The target is an EfeO-type cupredoxin-like domain-containing protein from Euryarchaeota, possibly a single domain of it: MTPDTAAAQAARSVTINIVAVDMAFDTDTITVPAGAEVTINLDNQDDSVPHNVSFYTDSSAARAIFIGDLITGPDKVTQTFTAPAEPGTYFFQCDVHPFMSGAFIVE

The starting binder is a nanobody, numbered sequentially along its chain: QVQLQESGGGLVQPGGSLRLSCAASGSFSRLDAMGWYRQAPGKQRELVAAISDNGYTGYADSVKGRFTISRDNAKNTVYLQMNSLKPEDTAVYYCTAITSSEDERYWGQGTQVTVSS

In silico complex, binder last:
């Protein structure tokens, strides 16, 4: 371990498993450490329906954090991105389905 | 990079119809989804409709049954047919597109739709 604990924590990794089924995500909240390397495992169980999980600063979608791949169910995808360095409440959604969304909490 | 150009906005009476178009141009391999958001005065921008590259569509409840989204992949163009327009549909309508290969969402400059007597 180096004496720089902040640098070690900036290299933290977290894995989030999320399921899309019946036009809904199985959670309304995703929580990760600030600056973490986030691995998203999306399991799309909706036959012939495309879903993704994308992350934005708020529900307007004006500022993207990460745009997830659209996959047509049944299918799975694993993707990785870096969480914001600034703690706060952000937003995640499926880009093709209004109201499939939730809070992306960075702490 | 993707540029999006909307057209077709305007002033229309309640119960009327408008058709919005949005053409994508620039350097891209594939647009995975295209769609429309809108922003009414004093409100936050909201998703209206989206269409995937394989033709699956999604609509906000407030427009379902009145609006139809379609796309012409050969022209990289998305359309929004808006029927039975209400004053509540008054907003700036923004075309949007996403690319998985570029990890980006693109926006047009917006086109005004006004539904008024």

The site spans the target's strand residues Val49, Pro50, Tyr56 and Ile65 to Ile67, along with loops that include Ser60 to Ala62, Gly68 to Leu70 and Asp95 to Phe99. The nanobody meets it with CDR2, CDR3 and part of the framework. All structures and outcomes here are model predictions, not experimental results. Each trial is compared with the reference, the best design up to that point.

What happens with tryptophan in place of the binder's Ala33, in CDR1? The substitution is computed to be strongly unfavorable. Alanine only grazes the target's Leu70 and Val96, and with tryptophan the complex has no reliable predicted arrangement. There may be too little room for so large a ring.

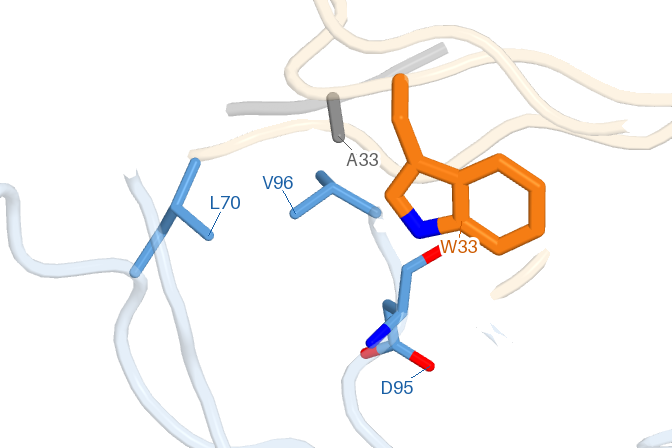
Tryptophan in place of Ala33 is shown with the old side chain in gray, the new one in orange and the target's Leu70, Asp95 and Val96 in blue. In every panel, a dashed line is a polar contact in that particular model; the text counts only contacts that most of the models share.

How does asparagine fare in place of Tyr59, in the binder's CDR2? It ranks about level, so the reference stays. Tyrosine brushes the target's Pro98, while asparagine brushes Pro98 and Phe99. Such light contact suggests that neither contributes much.

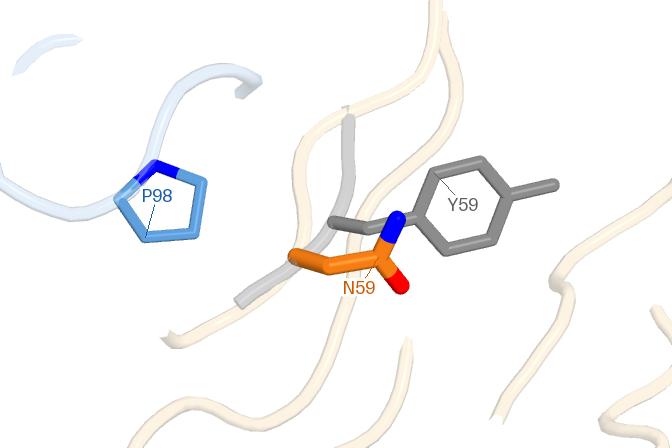
Asparagine in place of Tyr59 is shown near the target's Pro98.

What about tyrosine in place of the binder's Gly58, also in CDR2? This design comes out ahead in the prediction and becomes the reference. Glycine scarcely reaches the target's Val96 and Pro98, whereas tyrosine rests against His97 and Phe99. The binder's Tyr56 also gains a hydrogen bond to the target's His97, although some framework contacts go, including the bond from binder Tyr37 to target Gln93. A side chain that engages this loop probably accounts for the gain.

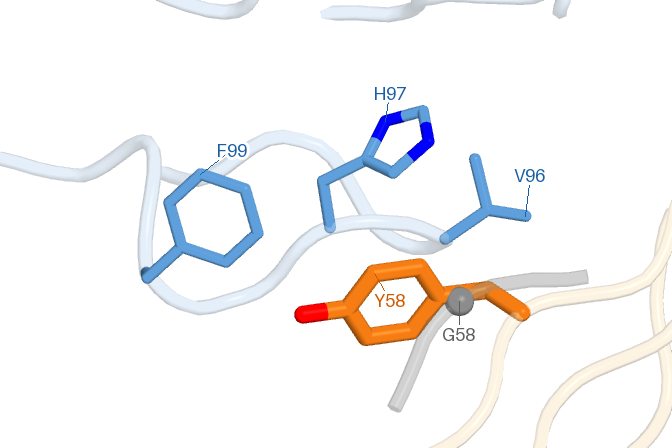
Tyrosine in place of Gly58 is shown with the target's Val96, His97 and Phe99.

What comes of aspartate in place of Glu104, in the binder's CDR3? It ranks lower and is dropped. Both acidic residues make only glancing contact with the target's Ala64 and Ile67, so the contacts do not explain the decline.

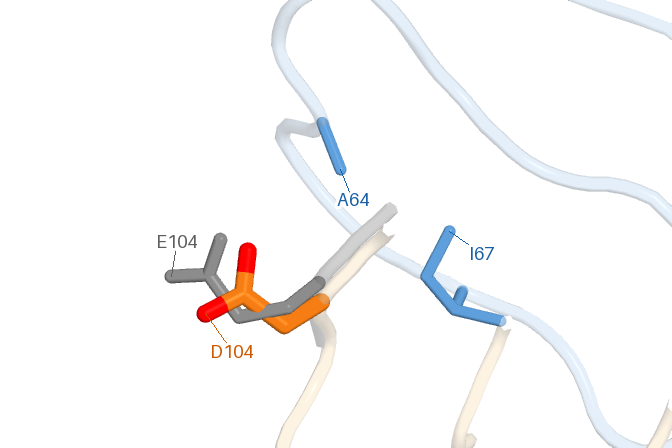
Aspartate in place of Glu104 is shown with the target's Ala64 and Ile67.

How does the binder respond to asparagine in place of its Tyr56, in CDR2? It falls far behind in the prediction, and the reference stands. Tyrosine lies against the target's Val49, Pro50, Val96 and His97 and hydrogen-bonds to His97. Asparagine keeps only the Pro50 contact, apparently too small to cover the nonpolar patch or reach the histidine.

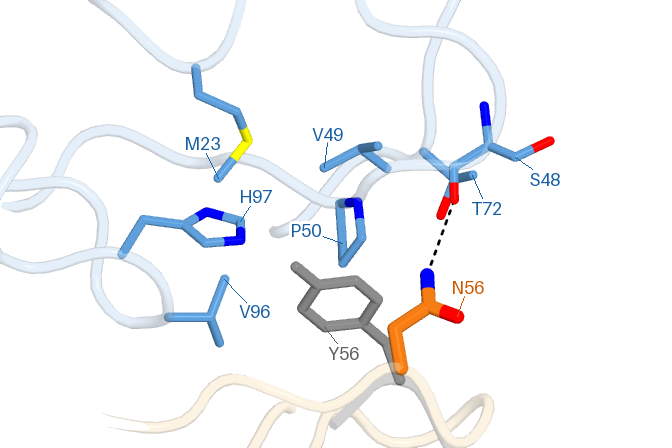
Asparagine in place of Tyr56 is shown with the target's Val49, Pro50, Val96 and His97.

What if the binder has histidine in place of Tyr56 and, in CDR3, methionine in place of Ser100? The pair underperforms badly in silico and is discarded. Histidine retains contact with the target's Val49 and Pro50 and bonds to the backbone of Ser48, but loses Val96 and His97. Methionine lies on the target's Gly68 and Asp69, giving up serine's contact with Ile67 and hydrogen bond to Asp69. Either substitution could be responsible, or both.

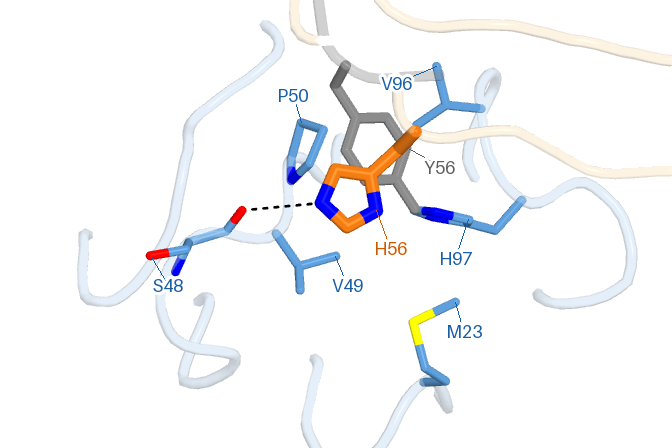
Histidine in place of Tyr56 is shown with the target's Ser48, Val49, Pro50 and His97.

What does threonine do in place of Ser52, in the binder's CDR2? It ranks higher and is carried into the reference. Serine just touches the target's Leu70, and threonine lightly touches Pro50 and Val96 as well, while the binder's Ala50 and Tyr56 lose their packing on Val96. The added methyl group may suit these nonpolar surroundings. The binder's Asp32 also no longer sits near the target's Asp69, which could ease repulsion between like charges.

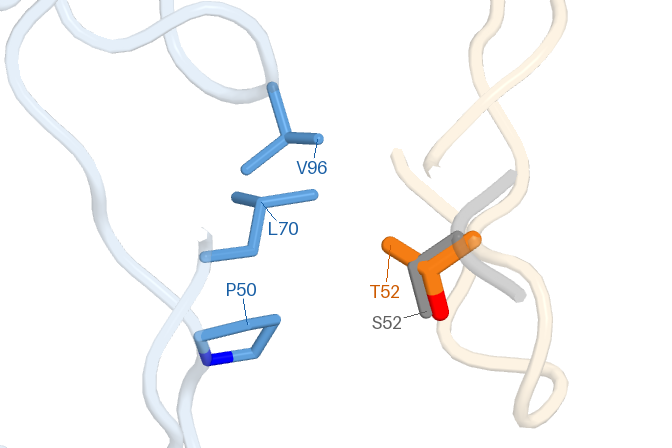
Threonine in place of Ser52 is shown with the target's Pro50, Leu70 and Val96.

How do serine in place of Thr99 and asparagine in place of Asp103 fare together in the binder's CDR3? The combination is computed to be favorable, and both join the reference. Position 99 still only skims the target's Ile67. Asparagine, like aspartate, packs against the target's Phe66 and hydrogen-bonds to the backbone of Ile67, and the bond from binder Tyr37 to target Gln93 returns. A neutral amide may sit more easily beside nonpolar residues, but neither substitution can be credited alone.

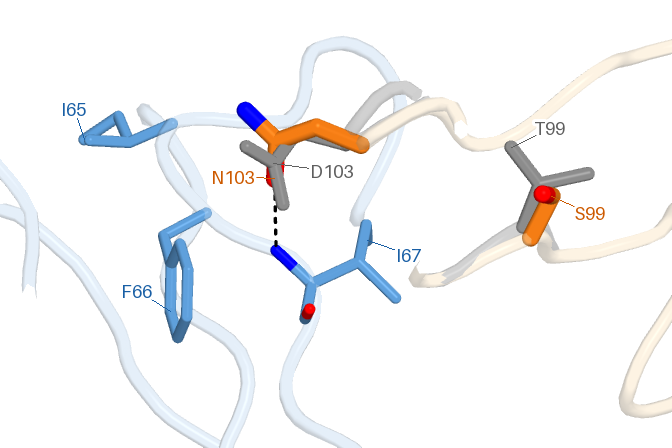
Asparagine in place of Asp103 and serine in place of Thr99 are shown with the target's Ile65, Phe66 and Ile67.

What follows from tyrosine in place of the binder's Arg105, in CDR3? The design ranks much lower and is set aside. Arginine forms a salt bridge with the target's Asp95, hydrogen-bonds to the target's Tyr56 and packs against that ring and Ala61. Tyrosine lies against the target's Tyr56 and Ile67 with neither polar interaction, and the binder's Ile98 loses its contact with Ile67. A rigid, neutral ring seems a poor stand-in for a flexible, positive side chain here.

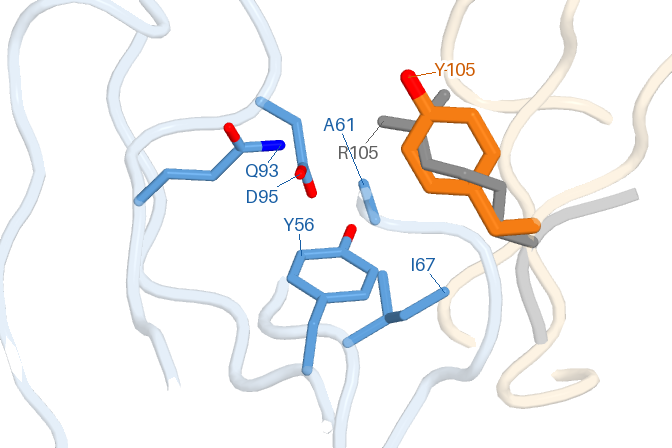
Tyrosine in place of Arg105 is shown with the target's Tyr56, Ala61, Ile67 and Asp95.

Does it matter if the binder has isoleucine in place of Asn54, in CDR2? The predicted outcome is essentially unchanged, as is the reference. Both side chains make only faint contact with the target's Thr72, so the added nonpolar surface probably has little to cover.

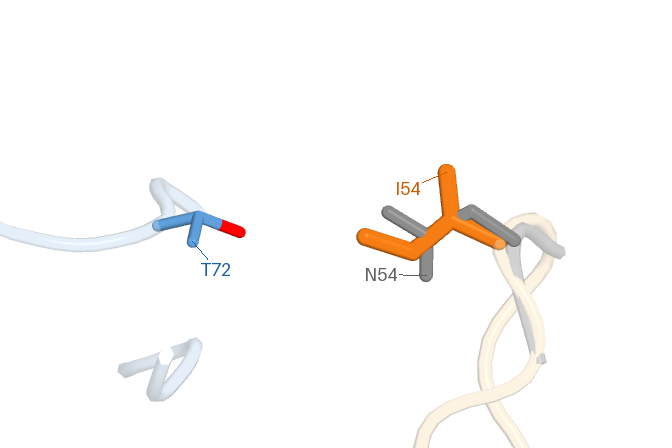
Isoleucine in place of Asn54 is shown near the target's Thr72.

What is the effect on the binder of tryptophan in place of Tyr58 with glycine in place of Ile98, in CDR3? Together they are computed to be highly unfavorable, and neither is kept. In the current reference, Tyr58 covers the target's Val96, Pro98 and Phe99, and tryptophan trades Val96 for His97. Isoleucine packs against the target's Ile67 and Asp95, whereas glycine holds no stable contact. That gap is a plausible cause, though the larger ring may share the blame.

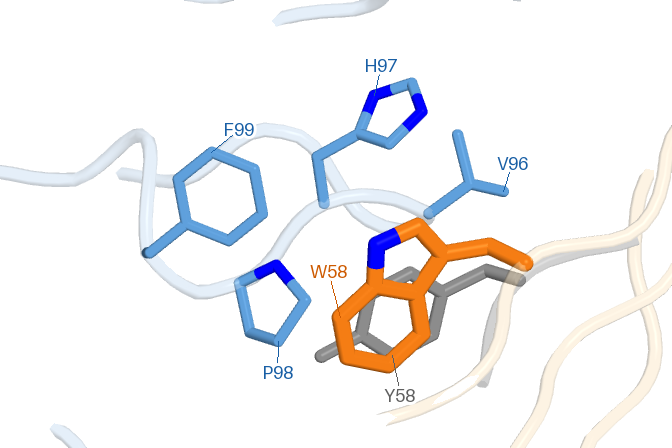
Tryptophan in place of Tyr58 is shown with the target's Val96, His97, Pro98 and Phe99.

How does valine compare in place of the binder's Asn103? It underperforms in silico and is not retained. Valine still rests on the target's Phe66, but the hydrogen bond to the Ile67 backbone disappears. This suggests that the position benefits from a polar group as well as packing.

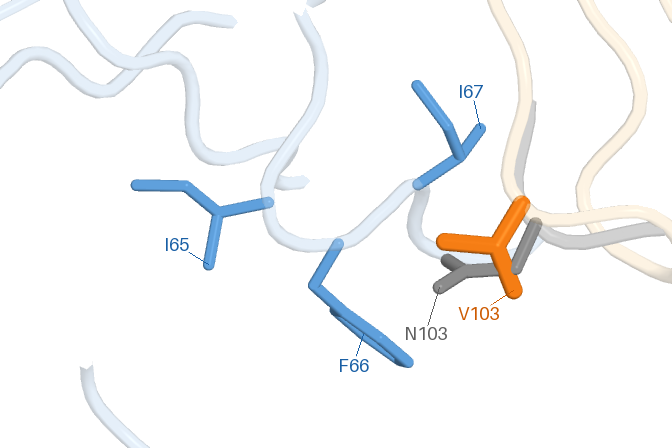
Valine in place of Asn103 is shown with the target's Ile65, Phe66 and Ile67.

What happens when the binder takes serine in place of Tyr58 and alanine in place of Ser100? The design roughly ties with the reference, which remains. Serine replaces the ring's packing with a hydrogen bond to the backbone of the target's Val96, and the binder's Ala50 regains contact with that valine. Alanine still touches the target's Asp69 but loses the hydrogen bond to it and the Ile67 contact. The two effects could offset each other, but neither the ring at 58 nor the hydroxyl at 100 appears indispensable.

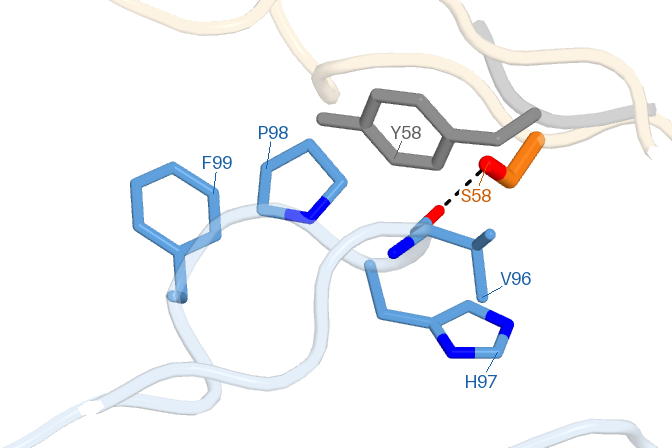
Serine in place of Tyr58 is shown with the target's Val96, His97, Pro98 and Phe99.

What about arginine in place of the binder's Tyr56, with aspartate restored in place of Asn103? This pair comes out far behind in the prediction and is dropped. Arginine touches the target's Pro50 and bonds to the Ser48 backbone, but loses Val49 and His97. Aspartate keeps asparagine's contacts with the target's Phe66 and Ile67, while the binder's Asp32 again approaches the target's Asp69. The effects cannot be separated, though every design lacking the binder's Tyr56 has lost that position's bond to His97 and ranked far lower.

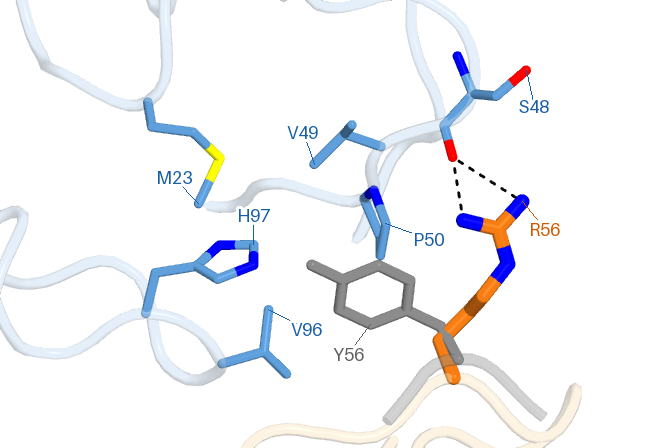
Arginine in place of Tyr56 is shown with the target's Ser48, Val49, Pro50 and His97.

How does phenylalanine do in place of the binder's Ser100? It ranks far lower, leaving the reference as it is. The ring spreads across the target's Ile67, Gly68, Asp69 and Leu70, but serine's hydrogen bond to Asp69 goes, and the binder's Ile98 loses contact with Ile67. Since the design with alanine held level without that bond, bulk that disturbs neighboring packing is the likelier problem.

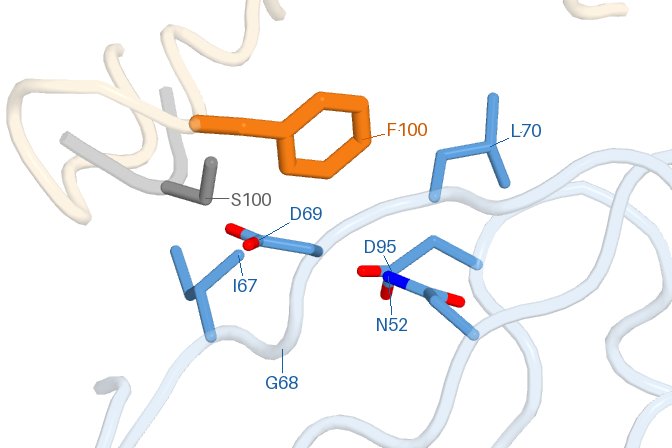
Phenylalanine in place of Ser100 is shown with the target's Ile67, Gly68, Asp69 and Leu70.

What changes with leucine in place of the binder's Ile98? The two perform about equally in silico, and isoleucine stays. Leucine packs against the same target residues, Ile67 and Asp95, so size and nonpolar character seem to matter more than where the side chain branches.

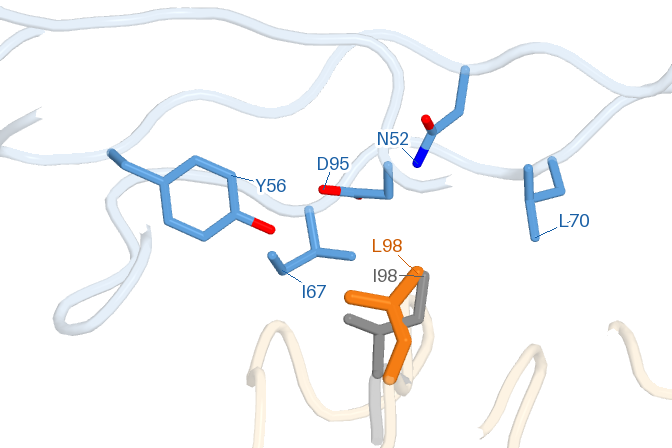
Leucine in place of Ile98 is shown with the target's Ile67 and Asp95.

What is the result of aspartate in place of the binder's Asn54? The ranking hardly moves, and the substitution is not adopted. Aspartate, like asparagine and isoleucine, merely grazes the target's Thr72, consistent with a position at the rim of the interface.

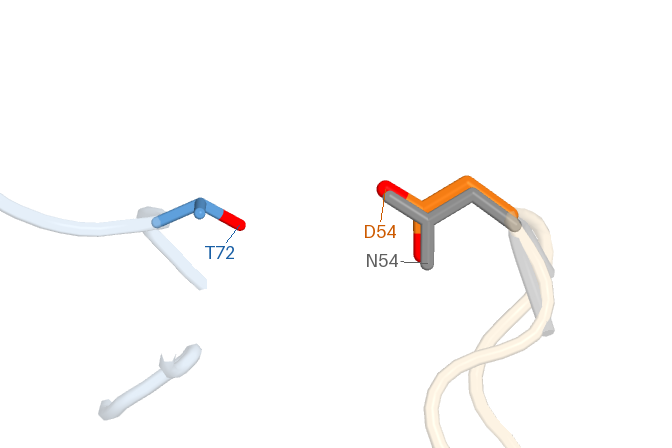
Aspartate in place of Asn54 is shown near the target's Thr72.

How does lysine fare in place of the binder's Arg105? It is computed to be about neutral, so arginine remains. Lysine still packs against the target's Tyr56, but exchanges the hydrogen bond to that residue and the Asp95 salt bridge for a bond to the Ala61 backbone. The salt bridge therefore seems dispensable, and a long, flexible, positive side chain may be what separates both residues from tyrosine.

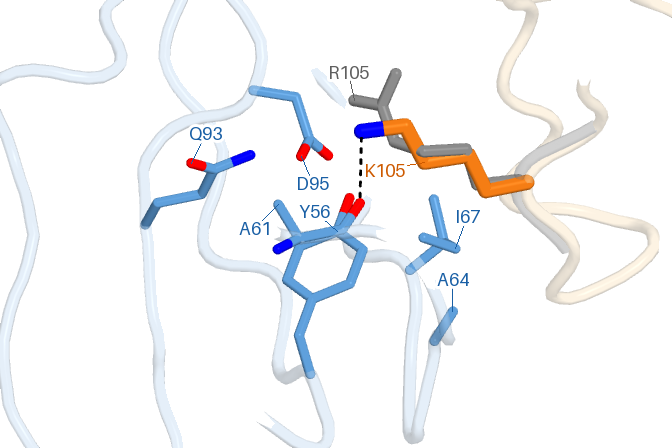
Lysine in place of Arg105 is shown with the target's Tyr56, Ala61 and Asp95.

The best design overall carries Thr52, Tyr58, Ser99 and Asn103, ranks far higher than the start and has a confidently predicted interface: QVQLQESGGGLVQPGGSLRLSCAASGSFSRLDAMGWYRQAPGKQRELVAAITDNGYTYYADSVKGRFTISRDNAKNTVYLQMNSLKPEDTAVYYCTAISSSENERYWGQGTQVTVSS

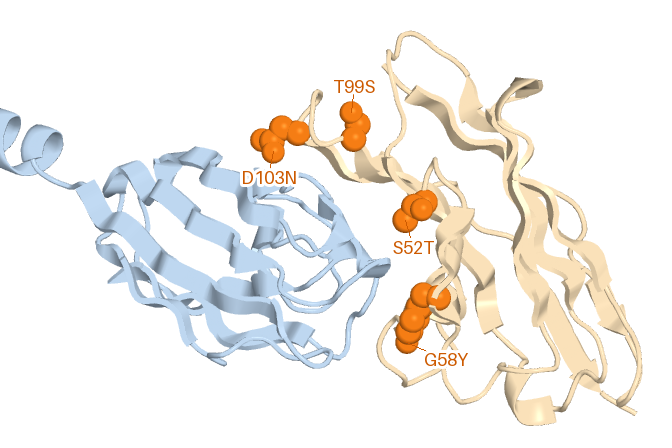
The final complex is shown with the target in pale blue, the binder in pale orange and the side chains that differ from the start as orange spheres.

In the binder's CDR2, the predictions favor tyrosine at 56, covering the target's Val49 and Pro50 and hydrogen-bonding to His97. They also favor threonine at 52 and a side chain at 58 that engages the target's loop from Val96 to Phe99, by tyrosine's packing or perhaps serine's hydrogen bond.

In CDR3, they favor isoleucine or leucine at 98 against the target's Ile67 and Asp95, and a small residue at 100 beside the target's Asp69. Position 103 suits a polar side chain that bonds to the target's Ile67 backbone, and 105 suits arginine or lysine against the target's Tyr56. The framework's Tyr37, Leu47 and Trp107 complete the modelled interface, meeting the target's Gln93, Pro98, and Ala61 with Ala62, respectively.

Binder positions 54 and 59 tolerate the changes tried. The predictions weigh against replacing the binder's Tyr56, placing large rings at 33, 100 or 105, putting valine at 103 or shortening Glu104 to aspartate. Glycine at 98 is also suspect, though it was tried only alongside another substitution.